# Side-chain replacements in a nanobody against an S4-like RNA binding protein

The target is an S4-like RNA binding protein from Mycoplasmatota, possibly one domain of a longer chain.

Target sequence: MELPIKTESIKISQVLKMCNIVETGGQSKMFLENNVVTINGKRTISKSSKARPGDFIWINDKEVIEIVEVY

Starting nanobody (VHH, 118 residues): QVQLVESGGGLVQAGGSLRLSCVVSGSFDEVLQLGWYRQAPGKQRELVAAIIRGGRLRYVDSVKGRFTISKDNAKKTVYLQMNSLKPEDTADYFCNLVYRDGGIQQVWGQGTQVTVSS

Predicted complex (target, then binder):
């Protein structure tokens, strides 16, 4: 799926919330600890980790979120 | 199936140069990203360089000015020219392709070792 953002970057916790994967920041931390989430191939466990337009976020090597810029 | 084969790694003295190659085989609808990653012992894999959608180039700060990513579409090959090598560049180097073939998919090469001696 594509996730358009208006900013230069976005926190992974906000990505998870916007994609309806989690509802809260506590759920984001739990999700990152219990699932293999990568941003541009780097495993991420910090909910404050950031993604930028052009980044791919992979969840358990199956689900993919592409960060895109909004015009 | 889509496969990546890296070559060009080896042992080189600090200040030296190497050129890595990654040959892409198989068929798919669209290339979304081509990249080089590296993993040093005990470290997480990190992005080194990528050609992202639109042809824009991305580099990690530690290699800017020393490494150049490029591609040759006719040869289906992506390159990493590594100049002014330092011991901290020692790692396994992996090619990565993100592509569309129905859905978005990725594939990794098996890696090629680069060792930079002081």
């Amino acid at each position: 799926m594509e996730l358009p953002i208006k900013t230069e970057s976005i926190k992974i916790s906000q990505v998870l919330k916007m994609c309806n994967i989690v509802e809260t920041g506590g759920q984001s931390k739990m999700f990152l600890e219990n699932n293999v989430v990568t941003i541009n191939g780097k495993r991420t466990i910090s909910k404050s980790s950031k993604a930028r337009p052009g980044d791919f976020i992979w969840i358990n090597d199956k689900e993919v979120i592409e960060i895109v810029e909004v015009y | 199936q889509v496969q990546l084969v890296e070559s060009g790694g080896g042992l080189v003295q600090a200040g030296g140069s190497l050129r890595l190659s990654c040959v892409v085989s198989g068929s798919f609808d669209e290339v979304l990203q081509l990249g080089w990653y590296r993993q040093a012992p005990g470290k997480q894999r990190e992005l080194v360089a990528a050609i992202i959608r639109g042809g824009r180039l991305r580099y990690v700060d530690s290699v800017k000015g020393r490494f150049t990513i490029s591609k040759d579409n006719a040869k289906k090959t992506v390159y990493l020219q590594m100049n002014s090598l330092k011991p901290e560049d020692t790692a396994d180097y992996f090619c990565n392709l993100v592509y569309r073939d129905g859905g978005i998919q990725q594939v990794w090469g098996q890696g090629t070792q680069v060792t930079v001696s002081s």

Numbering is sequential along each chain, not by an antibody scheme. All structures and effects on binding come from computation, not experiment.

The site combines strands bearing target Phe56, Trp58, Val64 and Glu66 with a loop around Asn40 and Gly41. Initially, binder Leu32, Gln33, Val98 and Ile104 gather around Phe56, Arg53 pairs with Glu66, and framework Tyr37 and Trp108 meet the loop. The starting nanobody is the first working design.

## L32T

Relative to the working design, L32T is predicted to disfavor complex formation. Binder Leu32, in CDR1, rests against target Phe56, whereas the mutant has no reliable placement. Threonine is shorter and more polar, and probably covers the ring poorly. Leucine stays.

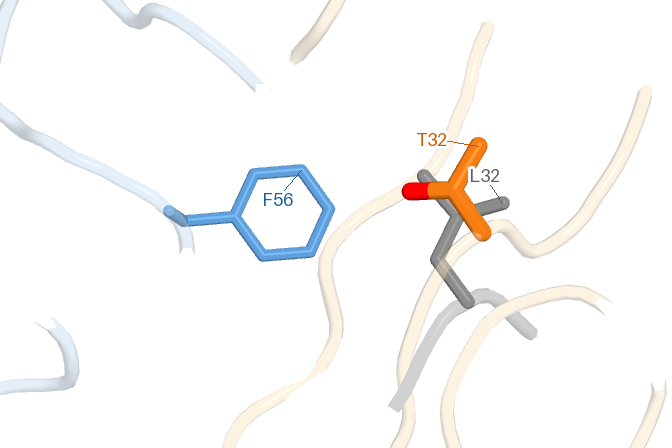
L32T beside target Phe56, with the old side chain gray, the new one orange and target residues blue. Here and below, any dashes link polar atoms that lie close in one sampled model; the discussion ignores those that don't recur across predictions.

## Q33F/R58N

According to the prediction, Q33F/R58N makes the binder worse at holding the target. In CDR1, Gln33 touches target Phe56. In CDR2, Arg58 forms a salt bridge with target Asp55 and a hydrogen bond to the Pro53 backbone, though it lies against the like-charged Arg52. The mutant's position is uncertain, neither replacement can be blamed individually, and both are dropped.

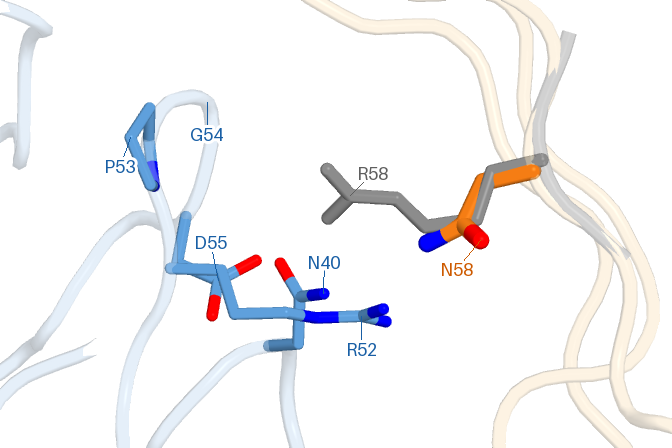
R58N near target Asn40, Arg52, Pro53, Gly54 and Asp55.

## V98I

In simulations, the V98I mutant is predicted to bind about as favorably as the working design. Both side chains at this CDR3 position contact target Phe56, and framework Gln44 newly meets target Lys42. The extra carbon seems tolerated but brings no evident benefit, so valine stays.

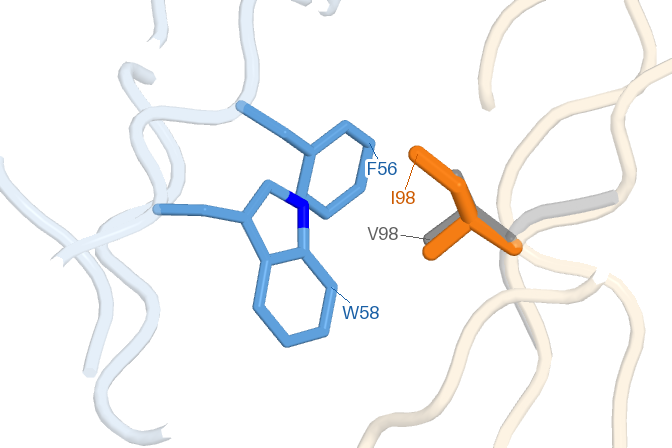
V98I beside target Phe56 and Trp58.

## G55D

G55D seems to leave predicted complex formation essentially unaffected. Neither residue at this CDR2 position makes lasting contact with the target, which may explain why the charge matters little. Binder Tyr37 loses its hydrogen bond to the target Asn40 backbone without apparent cost. Glycine stays.

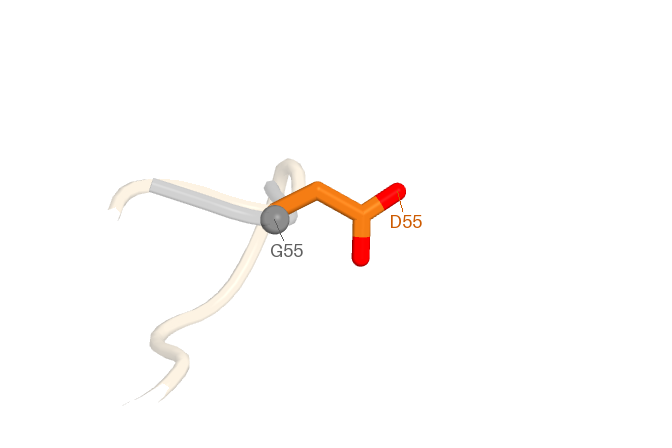
G55D, with no target residue near enough to draw.

## R58W

The prediction is that R58W makes the binder better at holding the target. The nanobody shifts, and position 58 trades its contacts with target Arg52, Pro53 and Asp55 for packing against Lys42. Binder Gln33 leaves target Phe56 and takes over from Tyr37 at Asn40, hydrogen bonding to its backbone, while binder Gln44 gains a hydrogen bond to target Arg43.

An indole suits lysine's long aliphatic stem and avoids placing positive charges together. Those features, with the new orientation, plausibly outweigh the lost salt bridge. R58W enters the working design.

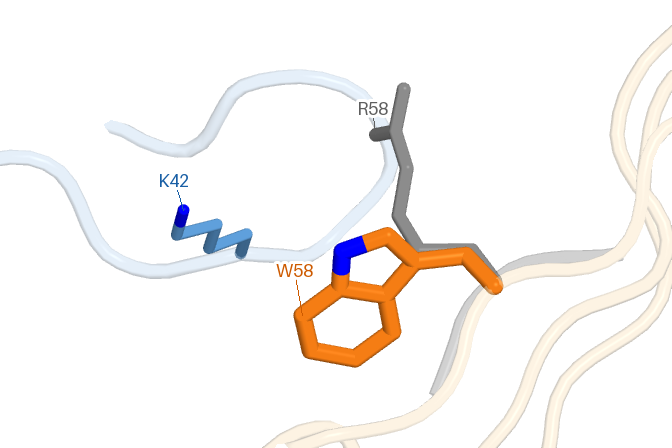
R58W beside target Lys42.

## Q106M

The Q106M mutant is predicted to bind more favorably than the working design. In CDR3, Gln106 lies against target Trp58; methionine keeps that contact and also reaches Asp61. Its flexible, nonpolar side chain probably suits the aromatic surface better than an amide does. Q106M is carried forward.

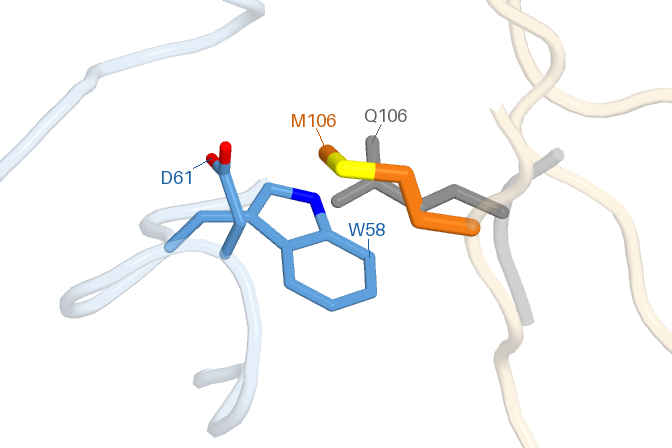
Q106M beside target Trp58 and Asp61.

## R100Q

Relative to the working design, R100Q is predicted to strongly disfavor complex formation. Arg100, in CDR3, only grazes target Glu66, yet the mutant cannot be placed with confidence. So slight a contact hardly explains the loss, although charge attraction can act without close packing. Arginine stays.

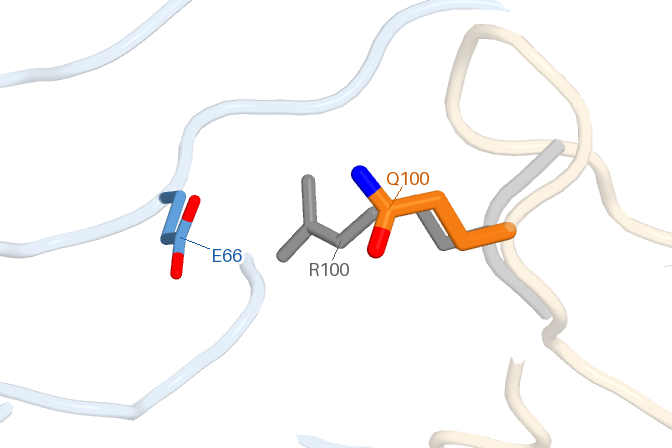
R100Q near target Glu66.

## R100I/I104W

According to the prediction, R100I/I104W makes the binder much worse at holding the target. Binder Ile104, in CDR3, spans target Phe56, Trp58, Val64 and Glu66, and the mutant has no dependable binding geometry. Tryptophan may crowd that patch, but losing Arg100 could be enough by itself. Both replacements are dropped.

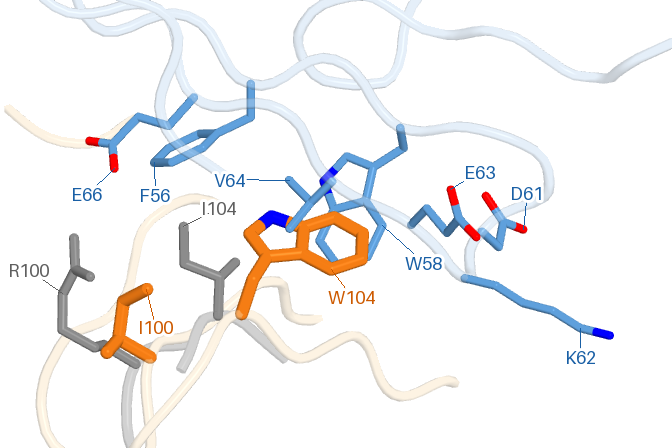
R100I/I104W near target Phe56, Trp58, Asp61, Val64 and Glu66.

## I52A

In simulations, the I52A mutant is predicted to bind far less favorably than the working design. Ile52, in CDR2, sits against target Asn40; with alanine, the complex is poorly defined. A methyl group is probably too small to support this contact, and the replacement is dropped.

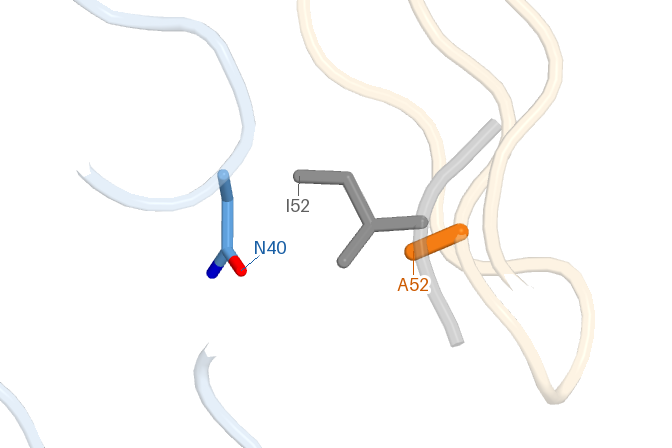
I52A near target Asn40.

## I52L/I104V

Compared with the working design, I52L/I104V is predicted to strongly favor complex formation. Binder Leu52 preserves the contact with target Asn40, while Val104 keeps Phe56, Trp58 and Val64 but no longer reaches Glu66. Binder Gln33 moves its hydrogen bond from the backbone of Asn40 to the side chain and regains Phe56.

These modest changes of shape may let loop and strands fit together against the binder more closely. Their separate contributions are unknown, and both enter the working design.

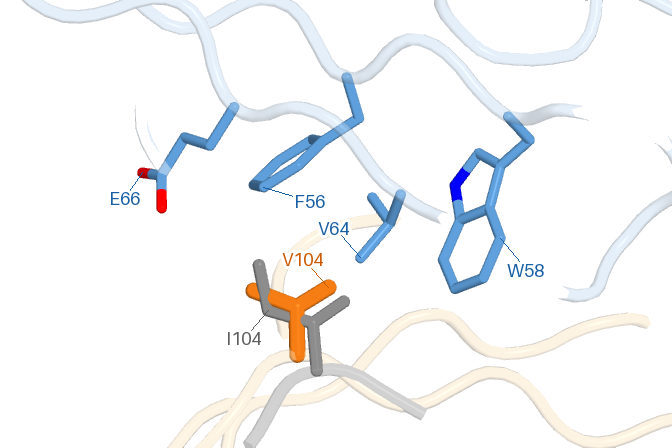
I104V beside target Phe56, Trp58, Val64 and Glu66.

## V104F

The prediction has V104F making the binder much worse at holding the target. Binder Val104 nestles among target Phe56, Trp58 and Val64, but the mutant finds no convincing orientation. Although the patch is hydrophobic, it seems to lack room for another ring. Valine stays.

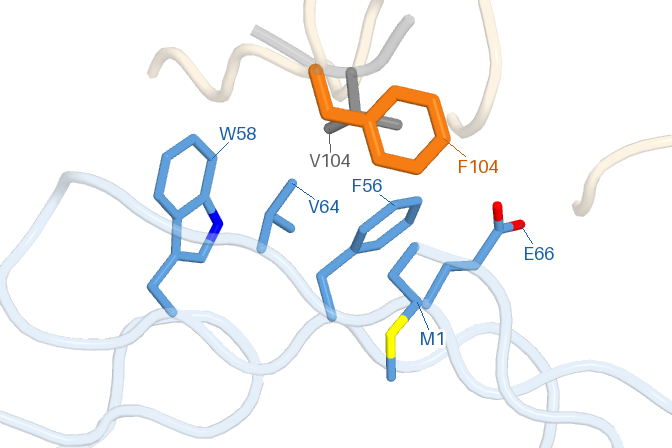
V104F near target Met1, Phe56, Trp58, Val64 and Glu66.

## W58R

As modelled, the W58R mutant binds far less favorably than the working design. The nanobody shifts, and position 58 leaves target Lys42 for its earlier partners, Arg52, Pro53 and Asp55. Binder Gln33 loses target Asn40, and Gln44 loses Arg43.

In exchange, binder Gln33 bonds to the target Gly54 backbone, Tyr37 returns to Asn40, and Arg53 pairs with Glu2. These gains apparently do not compensate, suggesting that orientation matters more than added salt bridges. Tryptophan stays.

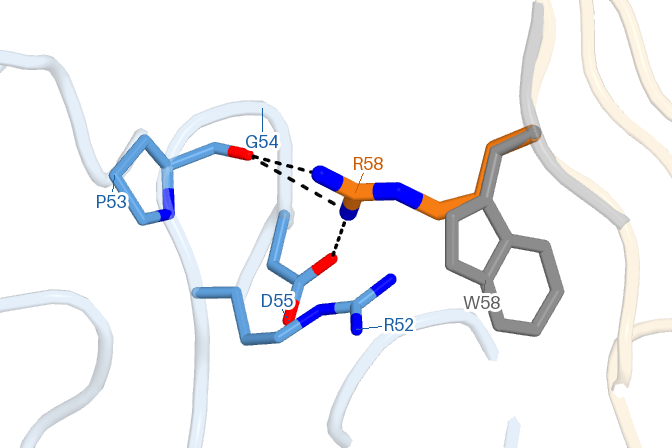
W58R beside target Arg52, Pro53, Gly54 and Asp55.

## L52F/R53G

L52F/R53G is expected to strongly disfavor complex formation relative to the working design. In CDR2, Leu52 meets target Asn40, while Arg53 lies over Gly54 and Phe56 and forms a salt bridge with Glu66. The mutant's placement is unresolved. Phenylalanine may be too bulky, and glycine removes both packing and charge; either could be responsible. Neither is kept.

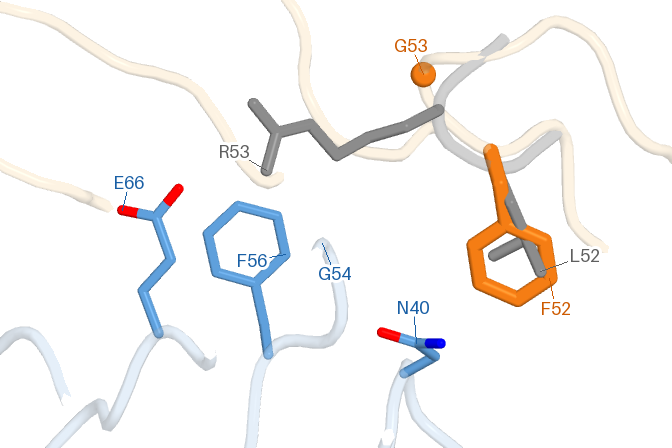
L52F/R53G near target Asn40, Gly54, Phe56 and Glu66.

## W58R/M106Q

According to the prediction, W58R/M106Q makes the binder much worse at holding the target. The nanobody shifts and exchanges contacts as with W58R alone. Binder Gln106 also loses target Asp61 while keeping Trp58. Since W58R already causes a large decline, the share of M106Q is unclear. Both are dropped.

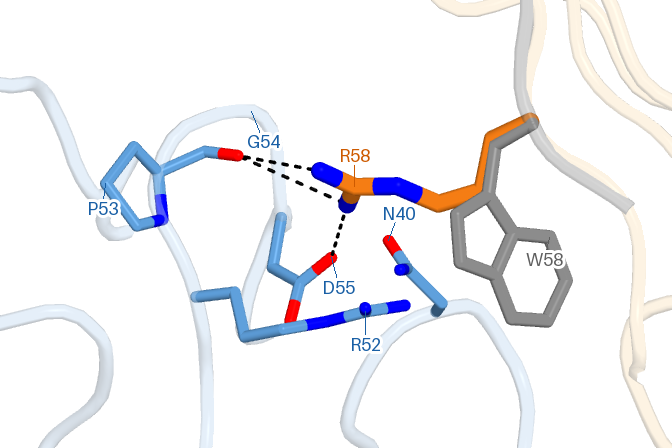
W58R near target Asn40, Arg52, Pro53, Gly54 and Asp55.

## L52S

In the modelled complex, the L52S mutant binds far less favorably than the working design. Binder Leu52 contacts target Asn40, but serine yields no trustworthy arrangement. Together with I52A, this suggests that the position needs nonpolar bulk even beside a polar partner. Leucine stays.

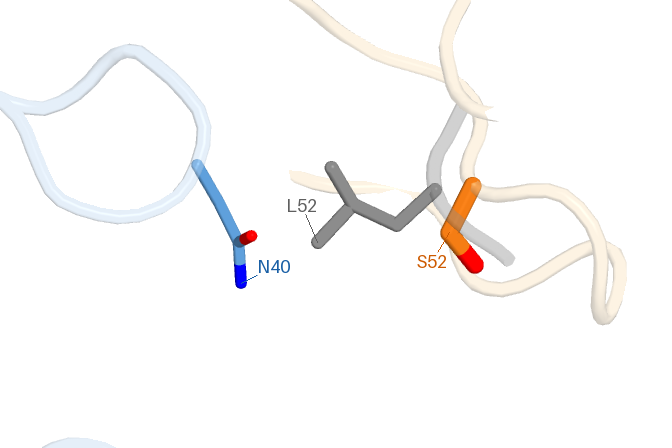
L52S near target Asn40.

## L32M/R100F

Relative to the working design, L32M/R100F is predicted to strongly disfavor complex formation. Binder Leu32 touches target Phe56, and Arg100 by now forms a salt bridge with Glu66. The mutant cannot be reliably positioned. Losing the charge is a plausible cause, consistent with R100Q, though methionine may contribute. Neither replacement is kept.

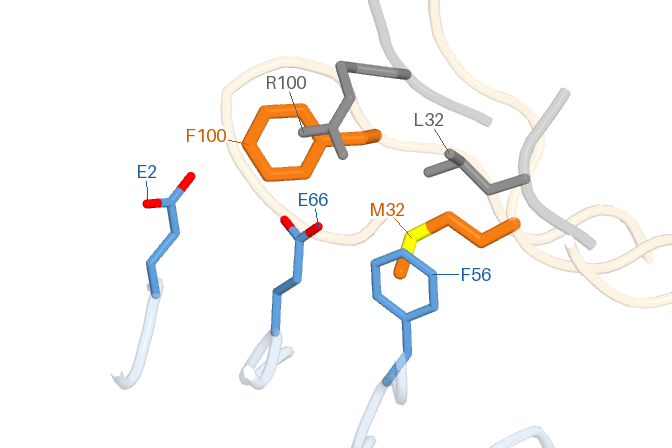
L32M/R100F near target Glu2, Phe56 and Glu66.

## The resulting design

The best design overall carries I52L/R58W/I104V/Q106M. It has a confidently modelled interface and is predicted to bind far better than the starting nanobody.

Final sequence: QVQLVESGGGLVQAGGSLRLSCVVSGSFDEVLQLGWYRQAPGKQRELVAAILRGGRLWYVDSVKGRFTISKDNAKKTVYLQMNSLKPEDTADYFCNLVYRDGGVQMVWGQGTQVTVSS

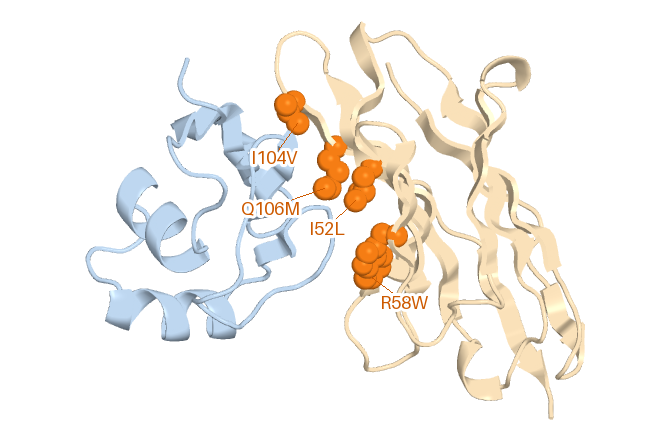
The final complex, with the target pale blue, the binder pale orange and side chains that differ from the start as orange spheres.

## What this target wants from a binder

The predictions favor aliphatic side chains over the patch formed by target Phe56, Trp58 and Val64: leucine at binder position 32, valine or isoleucine at 98, compact valine at 104 and methionine at 106. Beside that patch, binder Arg53 and Arg100 answer target Glu66, although only Arg100 is tested alone.

At the target's Asn40 to Arg43 loop, they favor a medium-sized aliphatic residue at binder position 52 and tryptophan at 58 against Lys42. Binder Gln33 and Gln44 supply hydrogen bonds to Asn40 and Arg43.

They argue against threonine at binder position 32, small residues at 52, aromatic bulk at 104 and loss of the positive charge at 100. They also disfavor arginine at 58, which gains a salt bridge but sits beside target Arg52 in a less favorable orientation.